Q: What makes this site hard to bind? The patch mixes greasy side chains with many charged ones, and several loop residues offer little beyond their backbone. The target is a winged helix-turn-helix domain-containing protein from Acinetobacter, and the binder is an antibody Fv, a VH paired with a VL.
Target sequence: MNKENIHIFDRMMQALMIVRSNKMVITSDLVGAFGMSRRTAQRYMLQLEQLGYVRSLPSEFGYEKRYFLSEKSKQLFGGAA
Starting binder sequences: VH: EVQLVESGGGLIQPGGSLRLSCVVSGFTPRFYQESWIRQAPGKGLEWVSVITYVGSVYYADSVKGRFTISRDSSQNTLYLQMNSLRAEDTAVYYCARNQGDNNAWGQGTLVTVSS VL: DIQMTQSPSPLSASVGDRVTITCQASQDIDDNVNWYQQKPGKAPKLLIHDTDILDAGVPSRFSGSGSGTDFTFTISSLQPEDIATYYCQQQNIDDRTFGGGTKVEIK

Predicted structure:
Amino acid sequence: MNKENIHIFDRMMQALMIVRSNKMVITSDLVGAFGMSRRTAQRYMLQLEQLGYVRSLPSEFGYEKRYFLSEKSKQLFGGAA
Amino acid sequence: EVQLVESGGGLIQPGGSLRLSCVVSGFTPRFYQESWIRQAPGKGLEWVSVITYVGSVYYADSVKGRFTISRDSSQNTLYLQMNSLRAEDTAVYYCARNQGDNNAWGQGTLVTVSS
Amino acid sequence: DIQMTQSPSPLSASVGDRVTITCQASQDIDDNVNWYQQKPGKAPKLLIHDTDILDAGVPSRFSGSGSGTDFTFTISSLQPEDIATYYCQQQNIDDRTFGGGTKVEIK
Repeated sequence: MNKENIHIFDRMMQALMIVRSNKMVITSDLVGAFGMSRRTAQRYMLQLEQLGYVRSLPSEFGYEKRYFLSEKSKQLFGGAA
Repeated sequence: EVQLVESGGGLIQPGGSLRLSCVVSGFTPRFYQESWIRQAPGKGLEWVSVITYVGSVYYADSVKGRFTISRDSSQNTLYLQMNSLRAEDTAVYYCARNQGDNNAWGQGTLVTVSS
Repeated sequence: DIQMTQSPSPLSASVGDRVTITCQASQDIDDNVNWYQQKPGKAPKLLIHDTDILDAGVPSRFSGSGSGTDFTFTISSLQPEDIATYYCQQQNIDDRTFGGGTKVEIK
């Protein structure tokens, strides 16, 4: 795995952990948490959703899409509760 | 509205140490990063260090091993511990907070490292 | 640290001129470029983030473009109040490095 891919994986795992810890996350939360561009934050969340690790509610006008932990991720984190 | 105020700058001899403080007042968002940036007299901006929301710290190569960034969230204060100071560390030091699309900067504090 | 090579430095132009400043990153940074304006004795002011998105209240004569390693900042019609030093900054990964700056002056 090359250096850039390792960094991307680490950032995406940290993003997933923020969703786990905060119940609900929007794109602006990742921009604030990591200092990444909005496009990068949106890409990370869309990729996590495409892979089934997060789920979202449809966005409303004037509001950012809201992301939540998926059932797949809850099982990975030992979803005993 | 957020305000950042740096303090702790001054004149120090090479090899000395200083600790800078940045007191942040006003709104505190749930997610933010905080940074130190410096500017030598008549020169450009140089990033020094960042502390992320999760507490990870990163440093410019020029200061690694000598400077330590830290944060006391209970007092809304960012710190920069500067050790083994060199003449080339002479600069105005700014603190800044990234709150999503907003970047807030302090007014700066001058550090002069000179014999 | 990712290096940001900024040019030109310095730059002289007349009021009304189109001003173009470029930054080249030492590696691919996607669209993670900010542009700052700094006037003497003041802290820098963010003008553009994410390569091409104007910060709130920034006049439309300012624009940015680029991706990957090559980025451009443009003032479409230079105004007297635009006399300042301009910096690019990357924040793609762990560091937040700045370009060397471009001092813009009126002829």

A: A binder has to satisfy both characters at once. The target's Ile8, Ile18, Val31, Ala33 and Phe34 want nonpolar partners. Its Arg11, Arg38, Arg39 and Arg43 favor acids or hydrogen-bonding groups, while Glu4, Asp10 and Asp29 bring negative charge. Around Gly35 and Ser37, the exposed backbone can be hydrogen-bonded. Every structure here, and every gain, loss or tie, is a computed estimate and not a measurement. Residues are numbered straight along each chain, not by an antibody scheme.

Q: Start with VH CDR-H2. What about leucine in place of VH Val54?

A: The starting design has no modelled pose worth trusting, so Val54's contacts are unknown. This mutant is predicted to bind about as well as the start, which remains the baseline. Leu54 is modelled against the target's Gln14. Valine and leucine are both nonpolar, which may be why little changes.

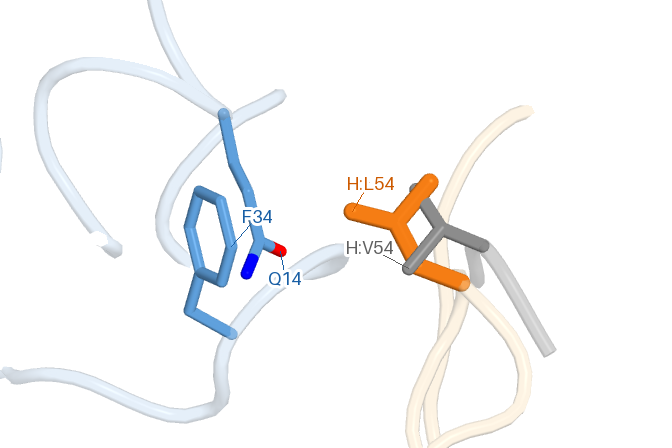
Leucine in place of VH Val54, with the target's Gln14 and Phe34; old side chain gray, new one orange, target residues blue. Dashes in these pictures mark polar contacts in a single prediction; the text goes by what most predictions agree on, which may be fewer bonds.

Q: Now CDR-H1: tyrosine in place of VH Arg30?

A: Arg30's contacts are equally uncertain. The mutant is predicted to bind more weakly, so the baseline stands. Tyr30 has no reliable placement either, so contacts can't explain the result. The swap does remove a positive charge, which may matter.

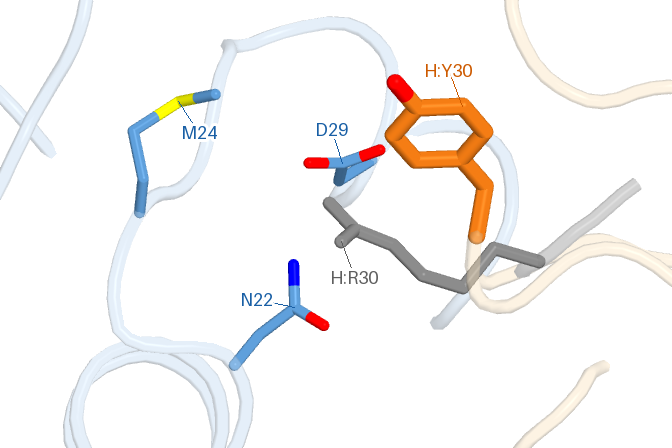
Tyrosine in place of VH Arg30, with the target's Asn22, Met24 and Asp29.

Q: And next door, aspartate in place of VH Phe31?

A: Again, there is no dependable picture of what Phe31 touches. The swap is expected to hurt, and it is not kept. The new pose is no clearer, but trading a large aromatic ring for a small charged group probably costs nonpolar contact.

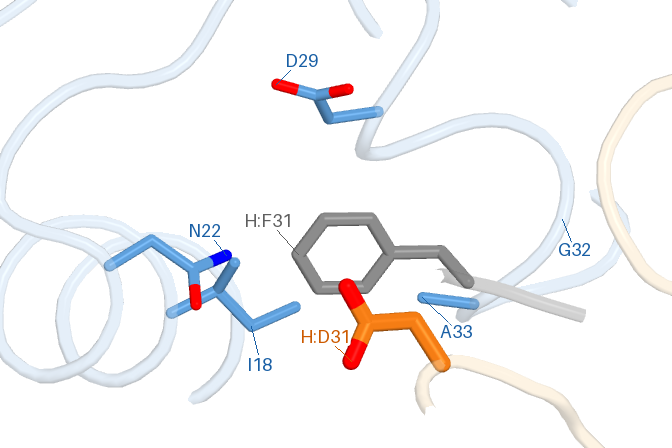
Aspartate in place of VH Phe31, with the target's Ile18, Asn22, Asp29, Gly32 and Ala33.

Q: What of serine in place of VH Tyr32?

A: Tyr32's partners can't be assigned at this stage. By the model, this mutant is less likely to bind, and the baseline is unchanged. Ser32 can't be placed with confidence. Loss of aromatic bulk is a possible reason, though no contact confirms it.

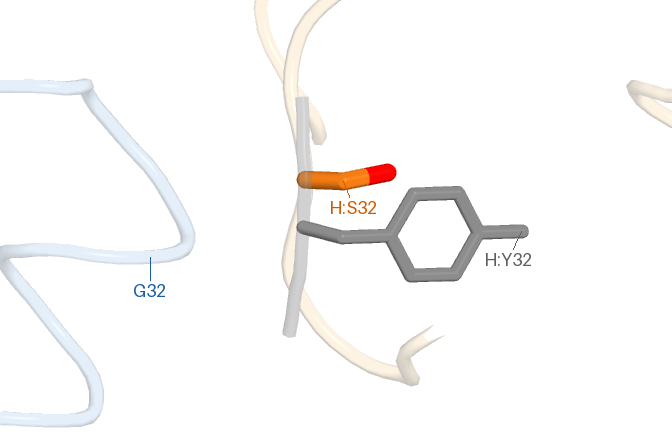
Serine in place of VH Tyr32, with the target's Gly32.

Q: Try three VH swaps together: lysine in place of Arg30, leucine in place of Thr52 and glutamine in place of Tyr53.

A: None of the three old residues has a trusted contact. Together the swaps leave predicted binding level with the baseline, so none is carried forward. Lys30 now hydrogen-bonds the target's Asn22, Leu52 packs against Phe34, and Gln53 only grazes Ala33. Helpful and harmful effects could be canceling, but the combination can't separate them.

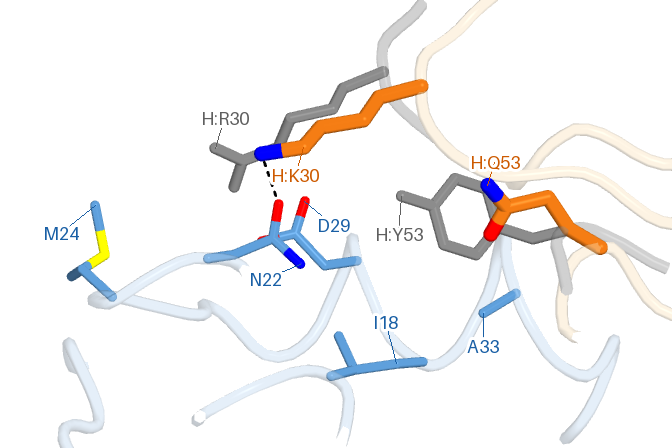
Lysine in place of VH Arg30 and glutamine in place of VH Tyr53, with the target's Ile18, Asn22, Met24, Asp29 and Ala33.

Q: Over to the light chain: aspartate in place of VL Asn92?

A: Asn92's surroundings are unresolved too. The mutant is predicted to be no better or worse, and the baseline stays. Asp92 makes only a slight contact with the target's Arg11. Opposite charges should suit each other, but so marginal a touch may add little.

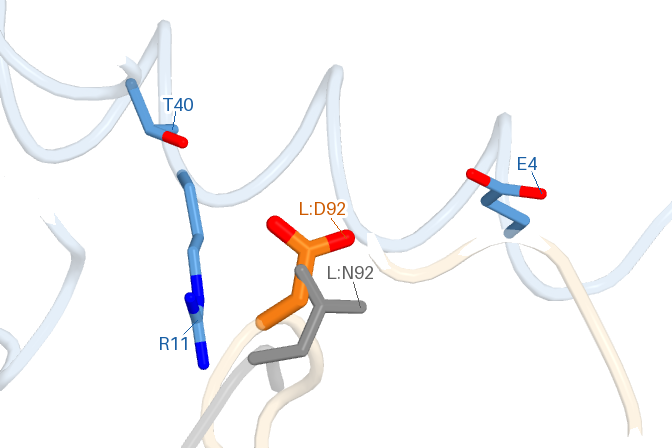
Aspartate in place of VL Asn92, with the target's Glu4, Arg11 and Thr40.

Q: Now leucine in place of VH Thr52, by itself?

A: Thr52 has no trusted contact to lose. Alone, this swap is predicted to improve binding, and Leu52 joins the baseline. It packs on the target's Phe34, where a larger nonpolar side chain likely suits the aromatic ring better than threonine. In the earlier trio, then, one or both companions may have offset the benefit.

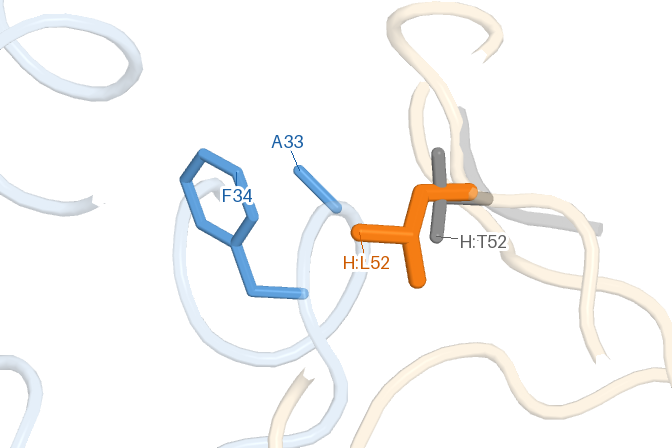
Leucine in place of VH Thr52, with the target's Ala33 and Phe34.

Q: In CDR-H3, what about alanine in place of VH Gly100?

A: In the current pose, Gly100 makes only faint contact with the target's Val31 and Gly32. The mutant is predicted to bind more tightly, and Ala100 is carried forward. It packs on Ser28 and Val31, and its backbone hydrogen-bonds Arg38. The added methyl group probably supplies nonpolar contact that glycine lacks.

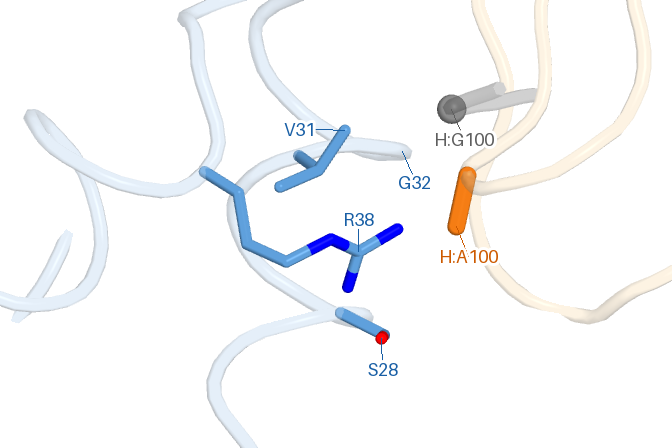
Alanine in place of VH Gly100, with the target's Ser28, Val31, Gly32 and Arg38.

Q: Consider leucine in place of VH Val54 again, on this newer baseline.

A: Val54 now packs on the target's Ile18. Predicted binding is once more essentially unchanged, so valine stays. Leu54 reaches both Gln14 and Ile18, but the extra contact brings no clear gain. Either nonpolar side chain seems acceptable.

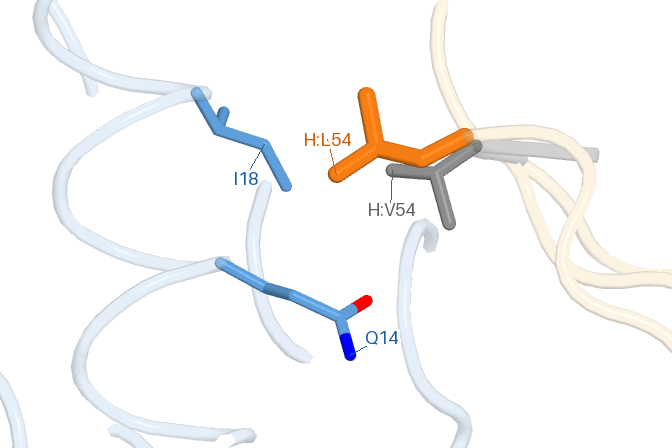
Leucine in place of VH Val54, with the target's Gln14 and Ile18.

Q: And phenylalanine in place of VL Asp94?

A: Asp94 lightly touches the target's His7. The swap is predicted to impair binding and is dropped. Phe94 actually packs more broadly, on His7, Asp10 and Arg11. Meanwhile, VH loses hydrogen bonds from Arg30 to Asn22 and from Gln33 to the backbone of Gly32, plus Ala100's packing on Ser28. Giving up a negative charge near Arg11 may also count against it.

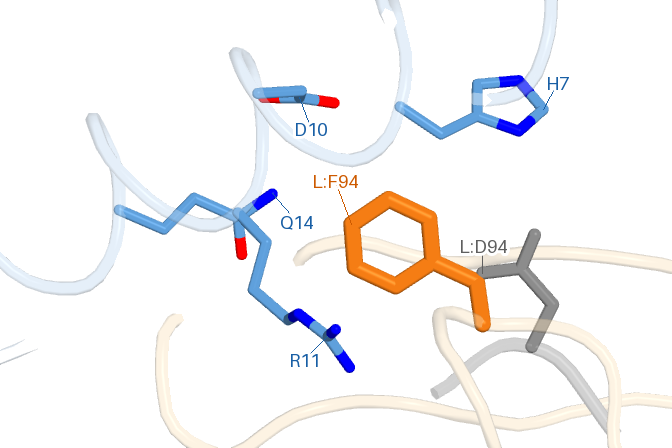
Phenylalanine in place of VL Asp94, with the target's His7, Asp10, Arg11 and Gln14.

Q: Back in CDR-H3, aspartate in place of VH Gln99?

A: Gln99 has no lasting contact with the target. With this swap the model is more favorable: the mutant is more likely to bind, and Asp99 enters the baseline. Yet the new residue only skims the target's Gly32, so direct contacts don't explain the gain.

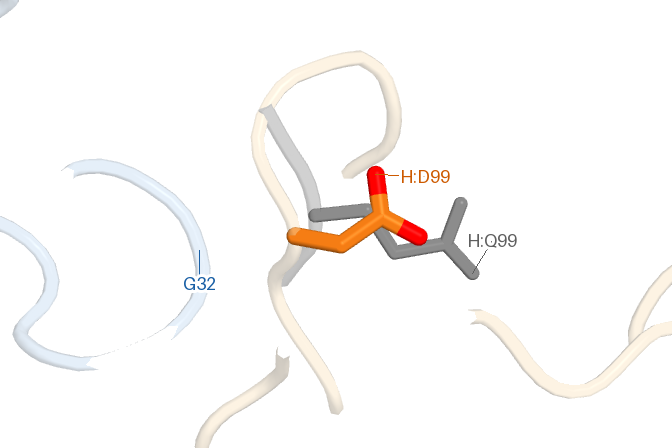
Aspartate in place of VH Gln99, with the target's Gly32.

Q: Does threonine in place of VH Asp99 change anything?

A: Asp99 has just that slight contact with Gly32. The mutant is predicted to be on a par with the baseline, which keeps Asp99. Thr99 touches Gly32 just as lightly, while VH Arg30's packing on Asn22 and VL Gln27's hydrogen bond to Glu4 disappear. A negative charge at position 99 therefore doesn't look essential.

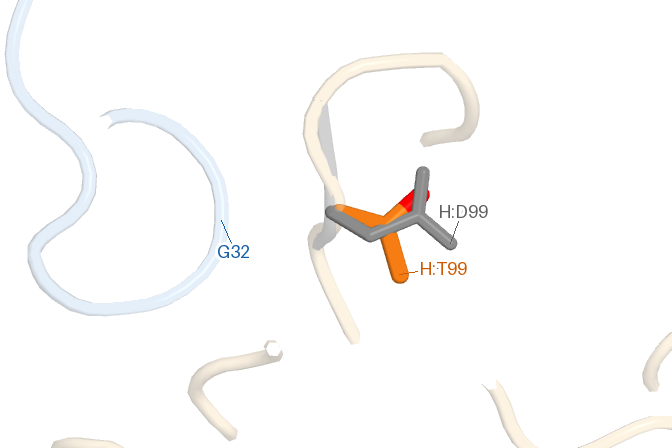
Threonine in place of VH Asp99, with the target's Gly32.

Q: In CDR-L2, isoleucine in place of VL Asp50?

A: Asp50 packs on the target's Ser37, its side chain hydrogen-bonds the backbone of Arg38, and its own backbone hydrogen-bonds Arg39. Predicted binding is weaker after the swap, so Asp50 remains. Ile50 keeps only the Ser37 packing. A nonpolar side chain can't replace the lost polar contact, a likely part of the cost.

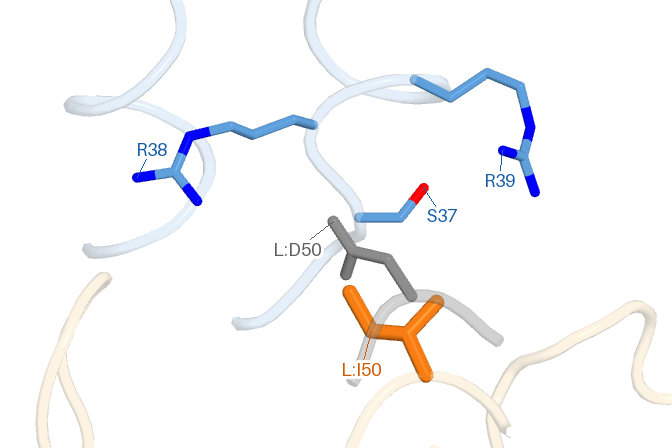
Isoleucine in place of VL Asp50, with the target's Ser37, Arg38 and Arg39.

Q: What about isoleucine in place of VL Arg96?

A: Arg96's side chain hydrogen-bonds the backbone of the target's Phe34. This mutant is expected to bind less well, and the baseline keeps arginine. Ile96 has no steady contact with the target. Its side chain can't hydrogen-bond, which probably explains much of the loss.

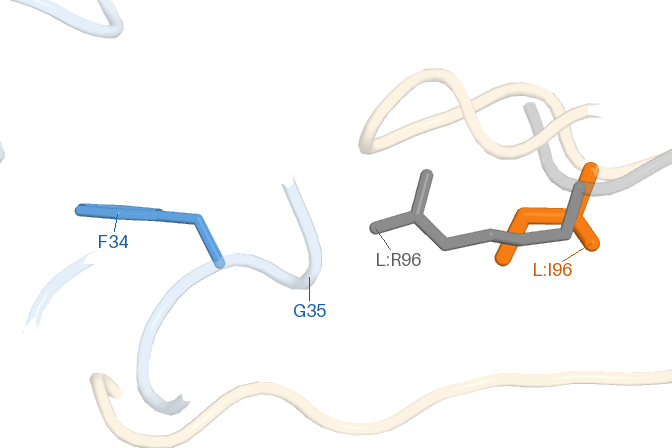
Isoleucine in place of VL Arg96, with the target's Phe34 and Gly35.

Q: Now three VL swaps at once: asparagine in place of Asp50, methionine in place of Ile93 and aspartate in place of Arg96.

A: Asp50 and Arg96 hold the contacts just described; Ile93 packs on the target's Ile8 and hydrogen-bonds Arg11 through its backbone. The combination is predicted to bind more weakly, and none of it is kept. Asn50 retains only the Ser37 packing, and Asp96 has no steady contact. Met93 gains packing on Arg11, Gln14, Phe34 and Met36. Losing the polar contacts at 50 and 96 may outweigh that, but the swaps' separate effects are unknown.

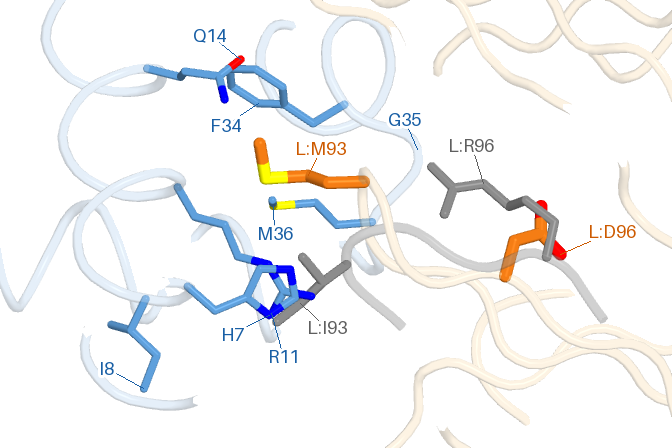
Methionine in place of VL Ile93 and aspartate in place of VL Arg96, with the target's His7, Ile8, Arg11, Gln14, Phe34, Gly35 and Met36.

Q: And serine in place of VL Asp52?

A: Asp52 forms a salt bridge with the target's Arg39. Even so, the mutant is predicted to bind more tightly, and Ser52 is carried forward. Ser52 itself has no steady contact, but VL Asp30 now pairs with Arg39 and VL Asn32 hydrogen-bonds Thr40. One acid seems able to stand in for another here.

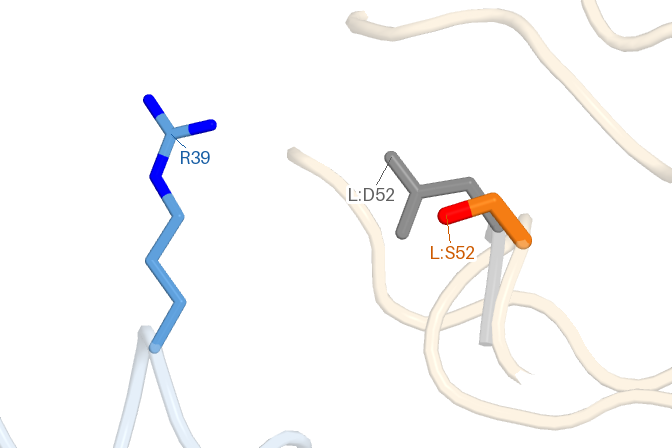
Serine in place of VL Asp52, with the target's Arg39.

Q: Finally, combine lysine in place of VH Arg30, leucine in place of VH Val54 and arginine in place of VL Gln91.

A: Arg30 hydrogen-bonds and packs on the target's Asn22, Val54 packs on Gln14 and Ile18, and Gln91's side chain hydrogen-bonds the backbone of Gly35. Together the swaps are predicted to improve binding, and all three join the baseline. Lys30 touches Asn22 only lightly, Leu54 keeps both partners, and Arg91 keeps the hydrogen bond. VL Gln27 also regains its hydrogen bond to Glu4. These contacts don't show which swap helps.

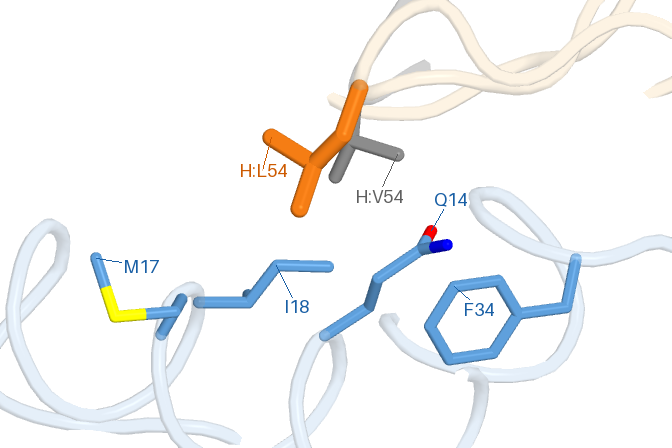
Leucine in place of VH Val54, with the target's Gln14, Met17, Ile18 and Phe34.

Q: Which design is best overall, then?

A: This last mutant. It carries Lys30, Leu52, Leu54, Asp99 and Ala100 in VH, and Ser52 and Arg91 in VL. It is predicted to bind far better than the start, with a confidently modelled interface.
Final binder sequences: VH: EVQLVESGGGLIQPGGSLRLSCVVSGFTPKFYQESWIRQAPGKGLEWVSVILYLGSVYYADSVKGRFTISRDSSQNTLYLQMNSLRAEDTAVYYCARNDADNNAWGQGTLVTVSS VL: DIQMTQSPSPLSASVGDRVTITCQASQDIDDNVNWYQQKPGKAPKLLIHDTSILDAGVPSRFSGSGSGTDFTFTISSLQPEDIATYYCQQRNIDDRTFGGGTKVEIK

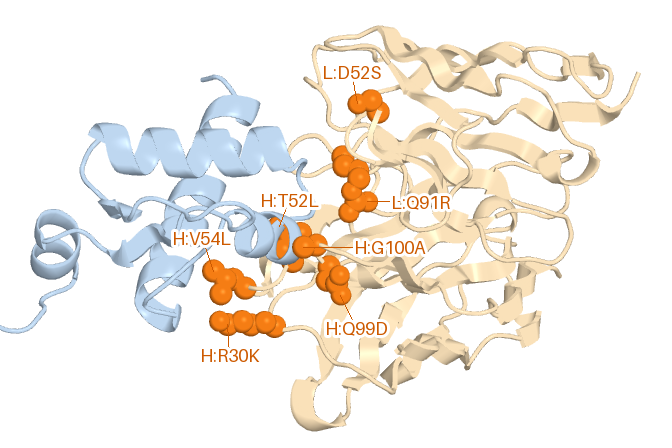
The whole final complex, with the target pale blue, the binder pale orange and the side chains that differ from the start as orange spheres.

Q: So what does this target want from a binder?

A: The predictions favor a nonpolar VH surface. Phe31 packs among Ile18, Asn22, Asp29, Gly32 and Ala33 of the target; Leu52 meets Phe34; Tyr53 meets Ile18 and Ala33. Keep the aromatic at 31, since aspartate there is predicted to hurt. Position 54 accepts valine or leucine, and 100 favors alanine over glycine. Position 99 accepts aspartate or threonine, for reasons the contacts leave open.

The VL side should supply polar and acidic groups. Asp30 and Asp31 pair with Arg39, Asp94 pairs with Arg11, and Asp50 and Asn32 serve the stretch around Ser37. Arg96 is worth keeping for its hydrogen bond to the backbone of Phe34, despite lying near the like-charged Arg11. Avoid nonpolar replacements at 50, 94 and 96. More acid is not always better, though, as serine at 52 shows. The benefit of Lys30 and Arg91 remains unproven individually, because they improve the prediction only in company.